# Shaping a nanobody against a Pirellulaceae protein

The target is a carboxypeptidase regulatory-like domain-containing protein from Pirellulaceae, possibly just one domain of it. Its site spans strands bearing methionine and phenylalanine, a helical stretch and glycine-rich loops.

Target sequence: MTGVVTKDGEPLGSVMVFFMPDPEKGNDGSMSRATTDSEGRYSLVFTGDGSTPGAVVGWHCVTVEDIASENFRGAGRPPEPRVGGVYMDPSHTPLKVEVVDGEQTIDLEVVGK

Starting nanobody: EVQLVESGGGLVQPGGSLRLSCAASGFPFSRAIMAWFRQAPGKEREFVAESYKSIHINYGASVVGRFTMSRDDSKNTVYLQMNSLRAEDTAVYYCAAMEVEYPNEFYIYWGQGTLVTVSS

Predicted starting complex, target first:
């Protein structure tokens, strides 16, 4: 499972994505996660074993966290977060995706803020 | 220094219940994924449960519906409530942690384990 994260059409690097199985849609299992590269590309890894690519089949709520400001080690003020708080909350995130069997590309768009 | 200390293991009959605890220190607990794993003799380590903040909680297929993980960030402690225990739940149970800041790494902090034996 791979994809690109964009904000307002521009690649969004150094963000962490979580694919959380949505129990309200009958999905369960371990979550999957990835961090985007400088081009906004990500490859999911199953958190339950740390090495299996992809995510469990079924519906997921997807959260996005901006880790660039949290990882800032330079002088001065950390950069402002680029992702709105709604995307960090699995109960309120607008990002809902269905993972299917086989190879899949899922692109994520963060809007606003 | 990072420490994860499990407690609550023991001998229990099939159908019984047991609650495990894991006290954590030495890392930013509220920004960590906390997990339970188990390993039975002669088997590979198996994912049991994971939690990131109190609202991201997931379970392994073999325990879903029977085990409940919770966490108390004010006490830096995670819990595993195990109900309807079966003989195949016999294992050493490990608490594990990873920091979300390094999401491409696997669980890097591990406890010593606590033994759970389910036997008549």
């Amino acid at each position: 499972m791979t994809g690109v994260v964009t904000k307002d059409g521009e690649p969004l690097g150094s963000v962490m994505v979580f694919f959380m199985p949505d129990p309200e849609k009958g999905n369960d299992g371990s979550m999957s996660r990835a961090t985007t590269d400088s081009e906004g590309r990500y490859s999911l890894v199953f958190t339950g074993d740390g090495s299996t690519p992809g995510a469990v089949v079924g519906w997921h709520c997807v959260t996005v966290e901006d880790i660039a400001s949290e990882n800032f080690r330079g002088a001065g003020r950390p950069p402002e977060p680029r992702v709105g708080g709604v995307y960090m909350d699995p109960s309120h995130t607008p990002l809902k995706v269905e993972v299917v069997d086989g190879e899949q590309t899922i692109d994520l768009e963060v809007v606003g803020k | 220094e990072v420490q994860l200390v499990e407690s609550g293991g023991g001998l229990v009959q099939p159908g019984g219940s047991l609650r495990l605890s894991c006290a954590a220190s030495g890392f930013p607990f509220s920004r960590a994924i906390m997990a339970w794993f188990r390993q039975a003799p002669g088997k590979e380590r198996e994912f049991v449960a994971e939690s990131y903040k109190s609202i991201h909680i997931n379970y392994g297929a073999s325990v879903v519906g029977r085990f409940t993980m919770s966490r108390d960030d004010s006490k830096n402690t995670v819990y595993l409530q195990m109900n309807s225990l079966r003989a195949e739940d016999t294992a050493v149970y490990y608490c594990a942690a990873m920091e979300v800041e390094y999401p491409n790494e696997f669980y890097i902090y591990w406890g010593q384990g606590t033994l759970v034996t389910v036997s008549s």

All structures and binding effects here are model predictions, not experimental findings. Residues are numbered sequentially along each chain, without an antibody numbering scheme. Each candidate carries mutations in the binder and is compared with the template, the best design so far.

## 1. Position 57

Problem: What does Ile57→Gln in CDR2 do?

Solution: Predicted binding is essentially unchanged, and the template stays. Ile57 only grazes target Met20, so there may be little to lose, but the candidate cannot be placed reliably.

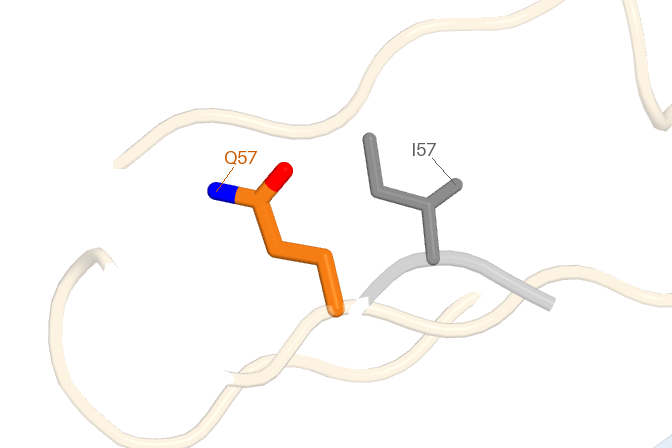
Ile57→Gln, with the old side chain gray and the new one orange; target residues, blue in close-ups, are too distant to appear. These views use one predicted model apiece and draw its polar contacts as dashes; the discussion ignores those that don't recur across predictions.

## 2. Position 52

Problem: How does Tyr52→Asn in CDR2 fare?

Solution: Predicted affinity falls, so the mutation is dropped. Tyr52 packs against target Phe18 and Glu65 and hydrogen-bonds to the latter. The new pose is uncertain, but asparagine probably lacks the necessary reach and aromatic surface.

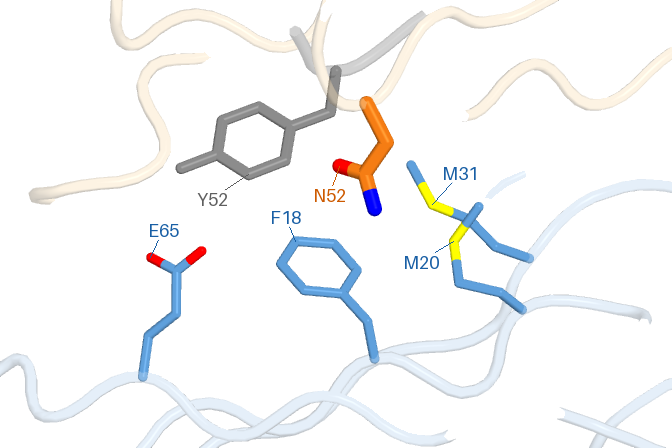
Tyr52→Asn, overlaid on the template's pose, with target Phe18, Met20, Met31 and Glu65.

## 3. Position 103

Problem: What follows from Pro103→Arg in CDR3?

Solution: The candidate scores level with the template, which stays. Proline's packing on target Met16 and backbone hydrogen bond to Arg33 give way to glancing contact with Thr35 and Asp37. Binder Tyr52 loses its hydrogen bond, but new packing elsewhere, including on target Ile67, may compensate.

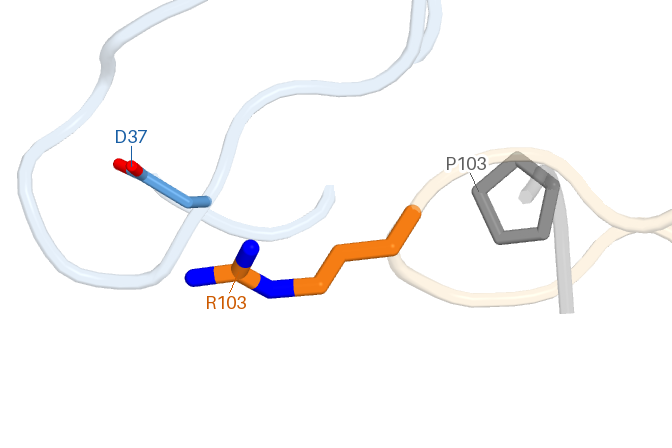
Pro103→Arg in the candidate's pose, near target Asp37.

## 4. Positions 58 and 103

Problem: How do Asn58→His in CDR2 and Pro103→Tyr act together?

Solution: The modelled interaction gets weaker, and neither is kept. Asn58 hydrogen-bonds to the target's Gly29 backbone and packs on Ser30 and Met31, a fit that a ring might disturb. With both mutations present and no reliable pose, the cause remains open.

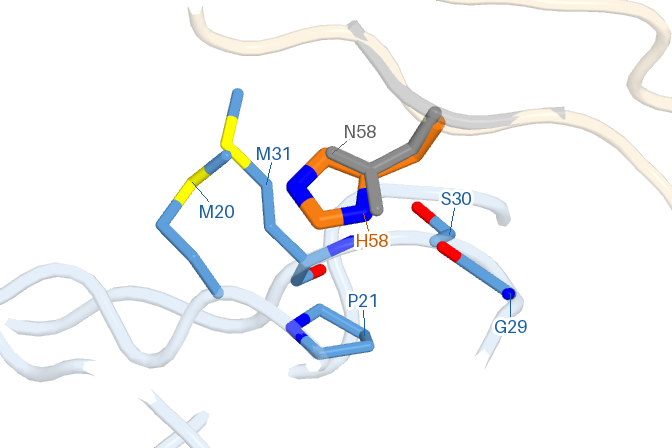
Asn58→His, overlaid on the template's pose, with target Pro21, Gly29, Ser30 and Met31.

## 5. Position 31

Problem: What is the effect of Arg31→Asn in CDR1?

Solution: Predicted affinity holds steady, and the template stays. Arginine only brushes target Glu70, whereas asparagine hydrogen-bonds to its backbone and to Asn71. Meanwhile, binder Tyr52 switches its hydrogen bond from target Glu65 to Glu70. Extra bonds need not bring a net gain.

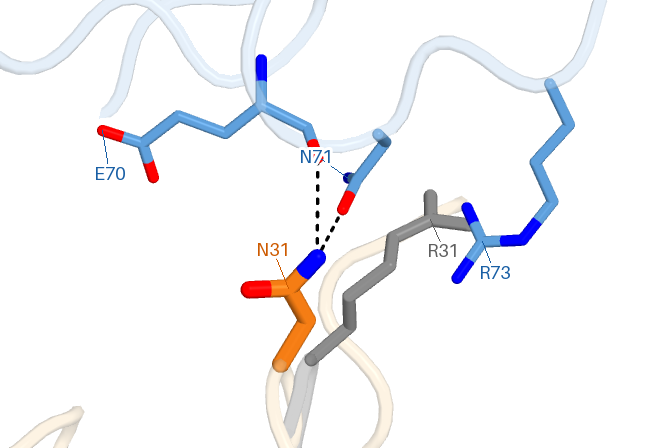
Arg31→Asn in the candidate's pose, with target Glu70, Asn71 and Arg73.

## 6. Positions 55 and 106

Problem: What comes of Ile55→Trp in CDR2 with Phe106→Tyr in CDR3?

Solution: The predicted effect is neutral, so neither is kept. Tryptophan retains packing on target Pro90 and adds a hydrogen bond to the Met88 backbone. Tyrosine packs on target Arg33 and Gly50 instead of Asp49 and Gly50. Losing binder Glu101's salt bridge to target Arg73 may offset any gain.

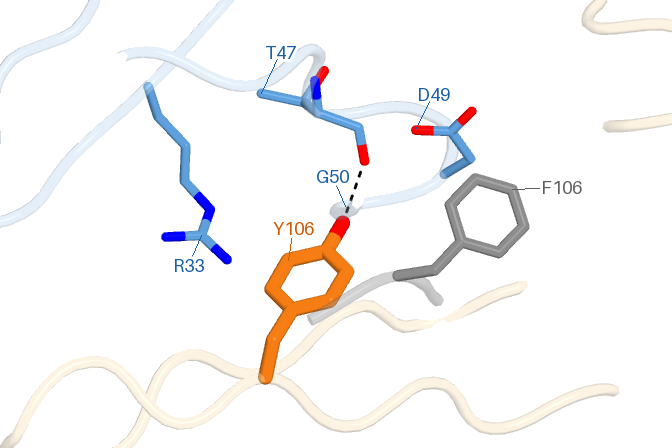
Phe106→Tyr in the candidate's pose, with target Arg33, Thr47, Asp49 and Gly50.

## 7. Positions 55 and 100

Problem: How do Ile55→Leu and, in CDR3, Val100→Ile compare with the template?

Solution: Predicted binding is about the same, and the template stays. Leucine still rests on target Pro90, while position 100 moves from target Met16 to Ile67, apparently trading one hydrophobic contact for another.

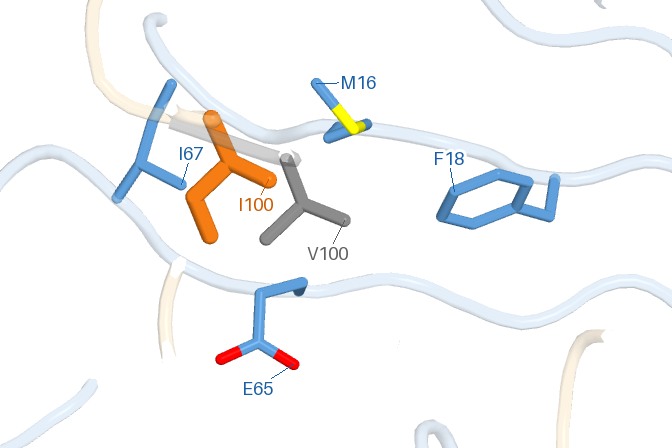
Val100→Ile, with target Met16, Phe18, Glu65 and Ile67.

## 8. Position 33

Problem: What happens with Ile33→Glu in CDR1?

Solution: The candidate scores below the template and is dropped. Ile33 packs on target Phe18, where burying a carboxylate would probably be costly, though no dependable pose confirms this.

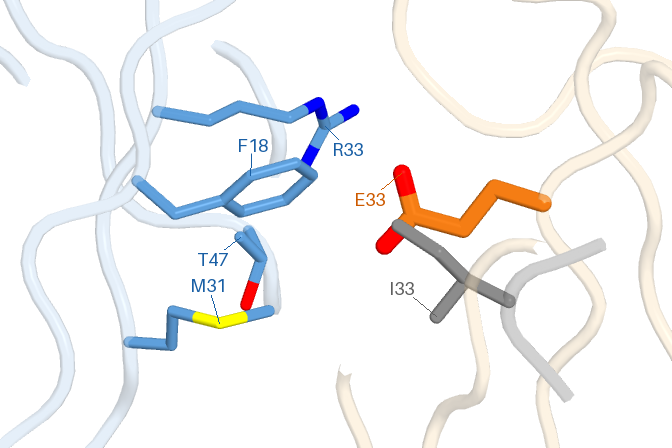
Ile33→Glu, with target Phe18, Met31, Arg33 and Thr47.

## 9. Positions 52 and 107

Problem: What does Tyr52→Asn do alongside Tyr107→Leu in CDR3?

Solution: Predicted binding is reduced, and both are discarded. The template's Tyr107 packs on target Thr47, but the candidate's pose is unresolved. Tyr52→Asn is unfavorable alone, so its likely loss of contact with target Phe18 and Glu65 could suffice.

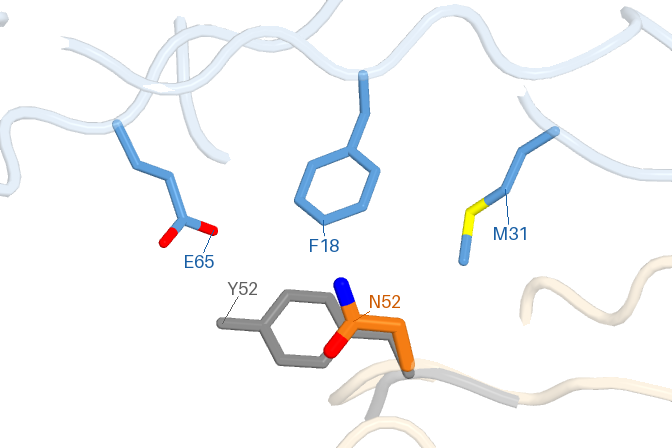
Tyr52→Asn, overlaid on the template's pose, with target Phe18, Met31 and Glu65.

## 10. Positions 102 and 107

Problem: How does the CDR3 pair Tyr102→Gln and Tyr107→Phe fare?

Solution: Predicted affinity barely moves, and the template stays. Tyr102 has no stable target contact here, and phenylalanine could preserve Tyr107's packing on target Thr47. The uncertain pose leaves that tentative.

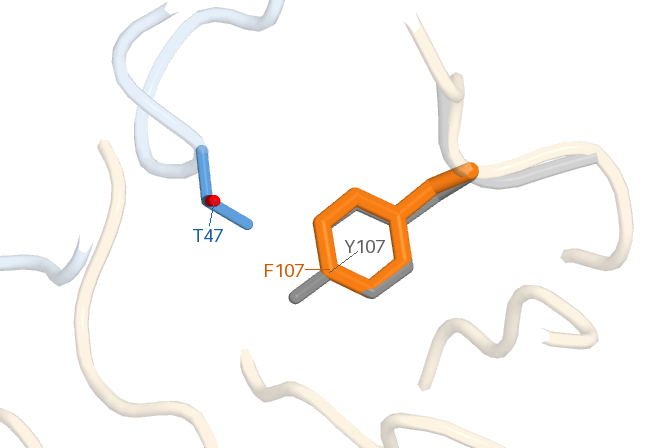
Tyr107→Phe, overlaid on the template's pose, beside target Thr47.

## 11. Position 58

Problem: What does Asn58→Trp do?

Solution: The predicted effect is negative, so Asn58 stays. No reliable pose emerges. As with histidine, a ring may be unable to reproduce the small amide's fit against the target's Gly29–Met31 loop.

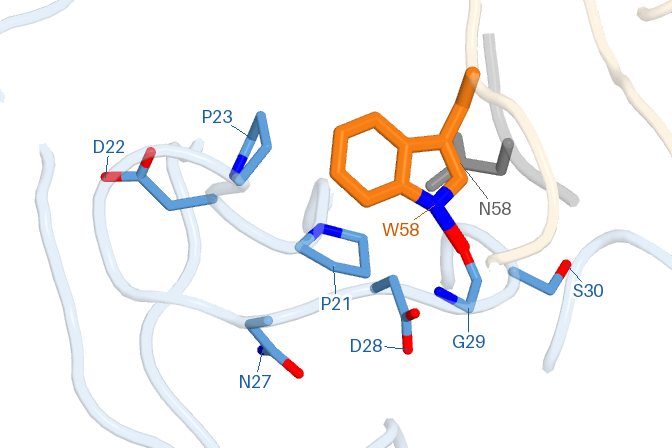
Asn58→Trp, with target Pro21, Asp28, Gly29 and Ser30 among its neighbors.

## 12. Position 50

Problem: What follows from Glu50→Gly in CDR2?

Solution: Predicted affinity rises, and this becomes the template. Glutamate hydrogen-bonds to target Ser30 and the Met31 backbone and packs on Met31 and Thr47; glycine merely grazes Met31.

The pose shifts. Binder Phe47 trades target Gly48 for Gly29, binder Tyr59 forms a backbone hydrogen bond with Gly29, and binder Met98 reaches target Thr47, although the salt bridge to target Arg73 disappears. Removing a charged side chain plausibly lets the surfaces settle together better.

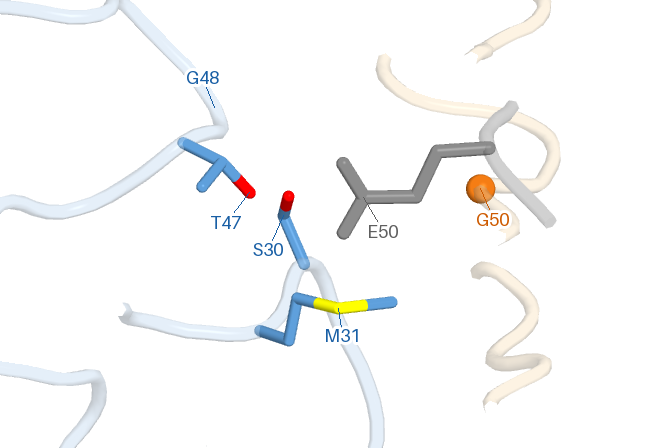
Glu50→Gly, with target Ser30, Met31, Thr47 and Gly48.

## 13. Positions 101 and 104

Problem: How do Glu101→Leu and Asn104→Pro in CDR3 act together?

Solution: Predicted binding is improved, and both enter the template. Glu101 has no steady partner by now, and leucine only brushes target Asn71 and Arg73. Asn104 skims target Ser43 and Val45, whereas proline packs on Thr35 and Ile67 and may stiffen the loop.

The pose shifts again, moving binder Tyr52 from target Met16 toward Met20, Thr63 and Pro90. Neither mutation can be credited alone.

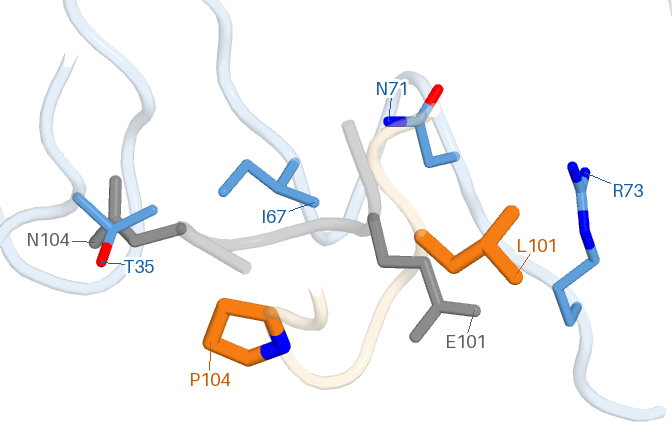
Asn104→Pro and Glu101→Leu in the candidate's pose, with target Thr35, Ile67, Asn71 and Arg73.

## 14. Position 59

Problem: What is the effect of Tyr59→His in CDR2?

Solution: Predicted binding is about unchanged, and the template stays. Both residues hydrogen-bond to target Gly29 backbone to backbone, which probably explains why the side chain matters little.

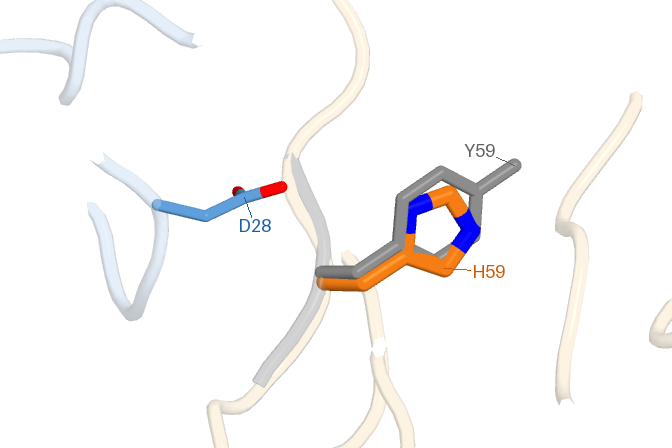
Tyr59→His, beside target Asp28.

## 15. Positions 55 and 98

Problem: What comes of Ile55→Phe with Met98→Gln in CDR3?

Solution: The modelled interaction gets stronger, and both join the template. Glutamine keeps methionine's packing on target Thr47 and adds hydrogen bonds to its backbone and to Arg33. Phenylalanine gives up packing on target Pro90 and only grazes Ser91.

Binder Tyr52 returns to target Met16, and binder Tyr102 gains target Ser14. The amide's fit to its polar neighbors is a plausible explanation, but it is not tested alone.

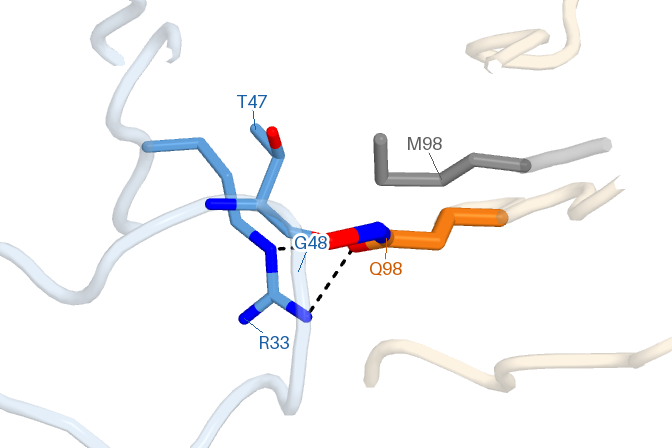
Met98→Gln, with target Arg33, Thr47 and Gly48.

## 16. Positions 106 and 107

Problem: How do Phe106→Gly and Tyr107→Phe fare together?

Solution: Predicted affinity falls sharply, and both are dropped. In this template, Phe106 lies across target Met16, Arg33, Ala34 and Thr35; glycine only brushes target Gly50. The pose shifts, and Phe107 packs on target Thr47 and Gly48, where Tyr107 has no steady contact. Losing the ring at 106 is the likelier cause, though it is not isolated.

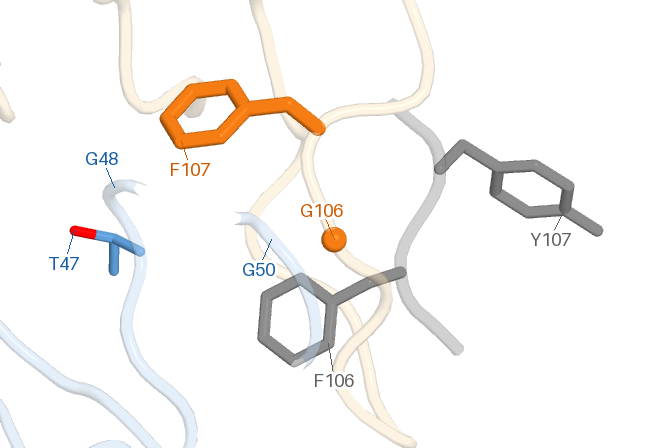
Phe106→Gly and Tyr107→Phe in the candidate's pose, with target Thr47, Gly48 and Gly50.

## 17. Position 56

Problem: What happens with His56→Leu in CDR2?

Solution: The candidate scores far below the template, so His56 stays. Leucine keeps the packing on target Pro90 and adds Met20, so local contacts do not explain the drop. More distant losses may matter: binder Arg31, Val100 and Tyr102 lose contacts with target Glu70, Ile67 and Ser14, respectively.

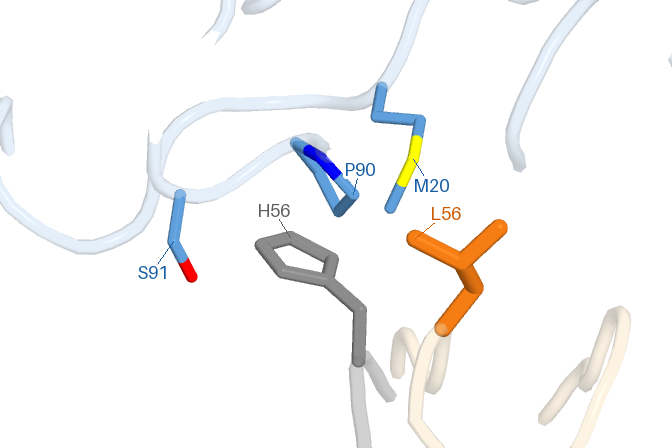
His56→Leu, with target Met20, Pro90 and Ser91.

## The final design and what the target favors

The best design is candidate 15, carrying Glu50→Gly, Ile55→Phe, Met98→Gln, Glu101→Leu and Asn104→Pro. Its predicted binding is far better than the starting nanobody's, and its modelled interface is moderately confident.

Final sequence: EVQLVESGGGLVQPGGSLRLSCAASGFPFSRAIMAWFRQAPGKEREFVAGSYKSFHINYGASVVGRFTMSRDDSKNTVYLQMNSLRAEDTAVYYCAAQEVLYPPEFYIYWGQGTLVTVSS

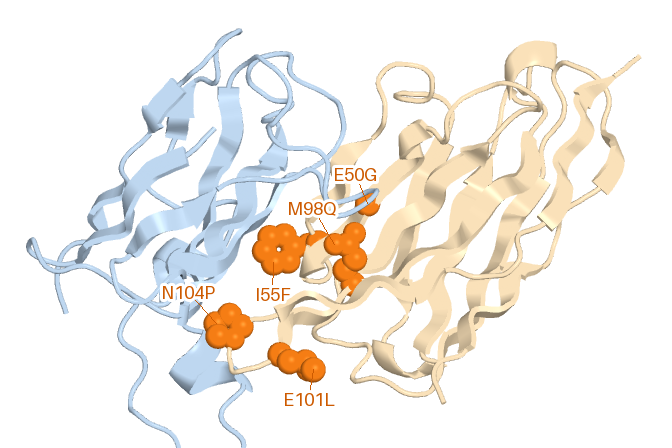
The final complex, with the target pale blue, the binder pale orange and side chains that differ from the start as orange spheres.

The predictions favor hydrophobic and aromatic cover for the target's strands: binder Ile33 on Phe18, Tyr52 on Met16 and Phe18 with a hydrogen bond to Glu65, and Phe106 across Met16 and Arg33–Thr35. Binder Val100 and Tyr102 pack against the target's helical stretch.

Beside the target's Gly29–Met31 loop, they favor glycine at binder position 50, a small amide at 58 and a backbone hydrogen bond from 59. Proline at 104 near target Thr35 and glutamine at 98 near target Arg33 and Thr47 also suit the model, though each arrives with a partner mutation.

The predictions argue against a carboxylate at binder position 33, asparagine at 52, leucine for His56, a bulky ring at 58 and, probably, removing the ring at 106.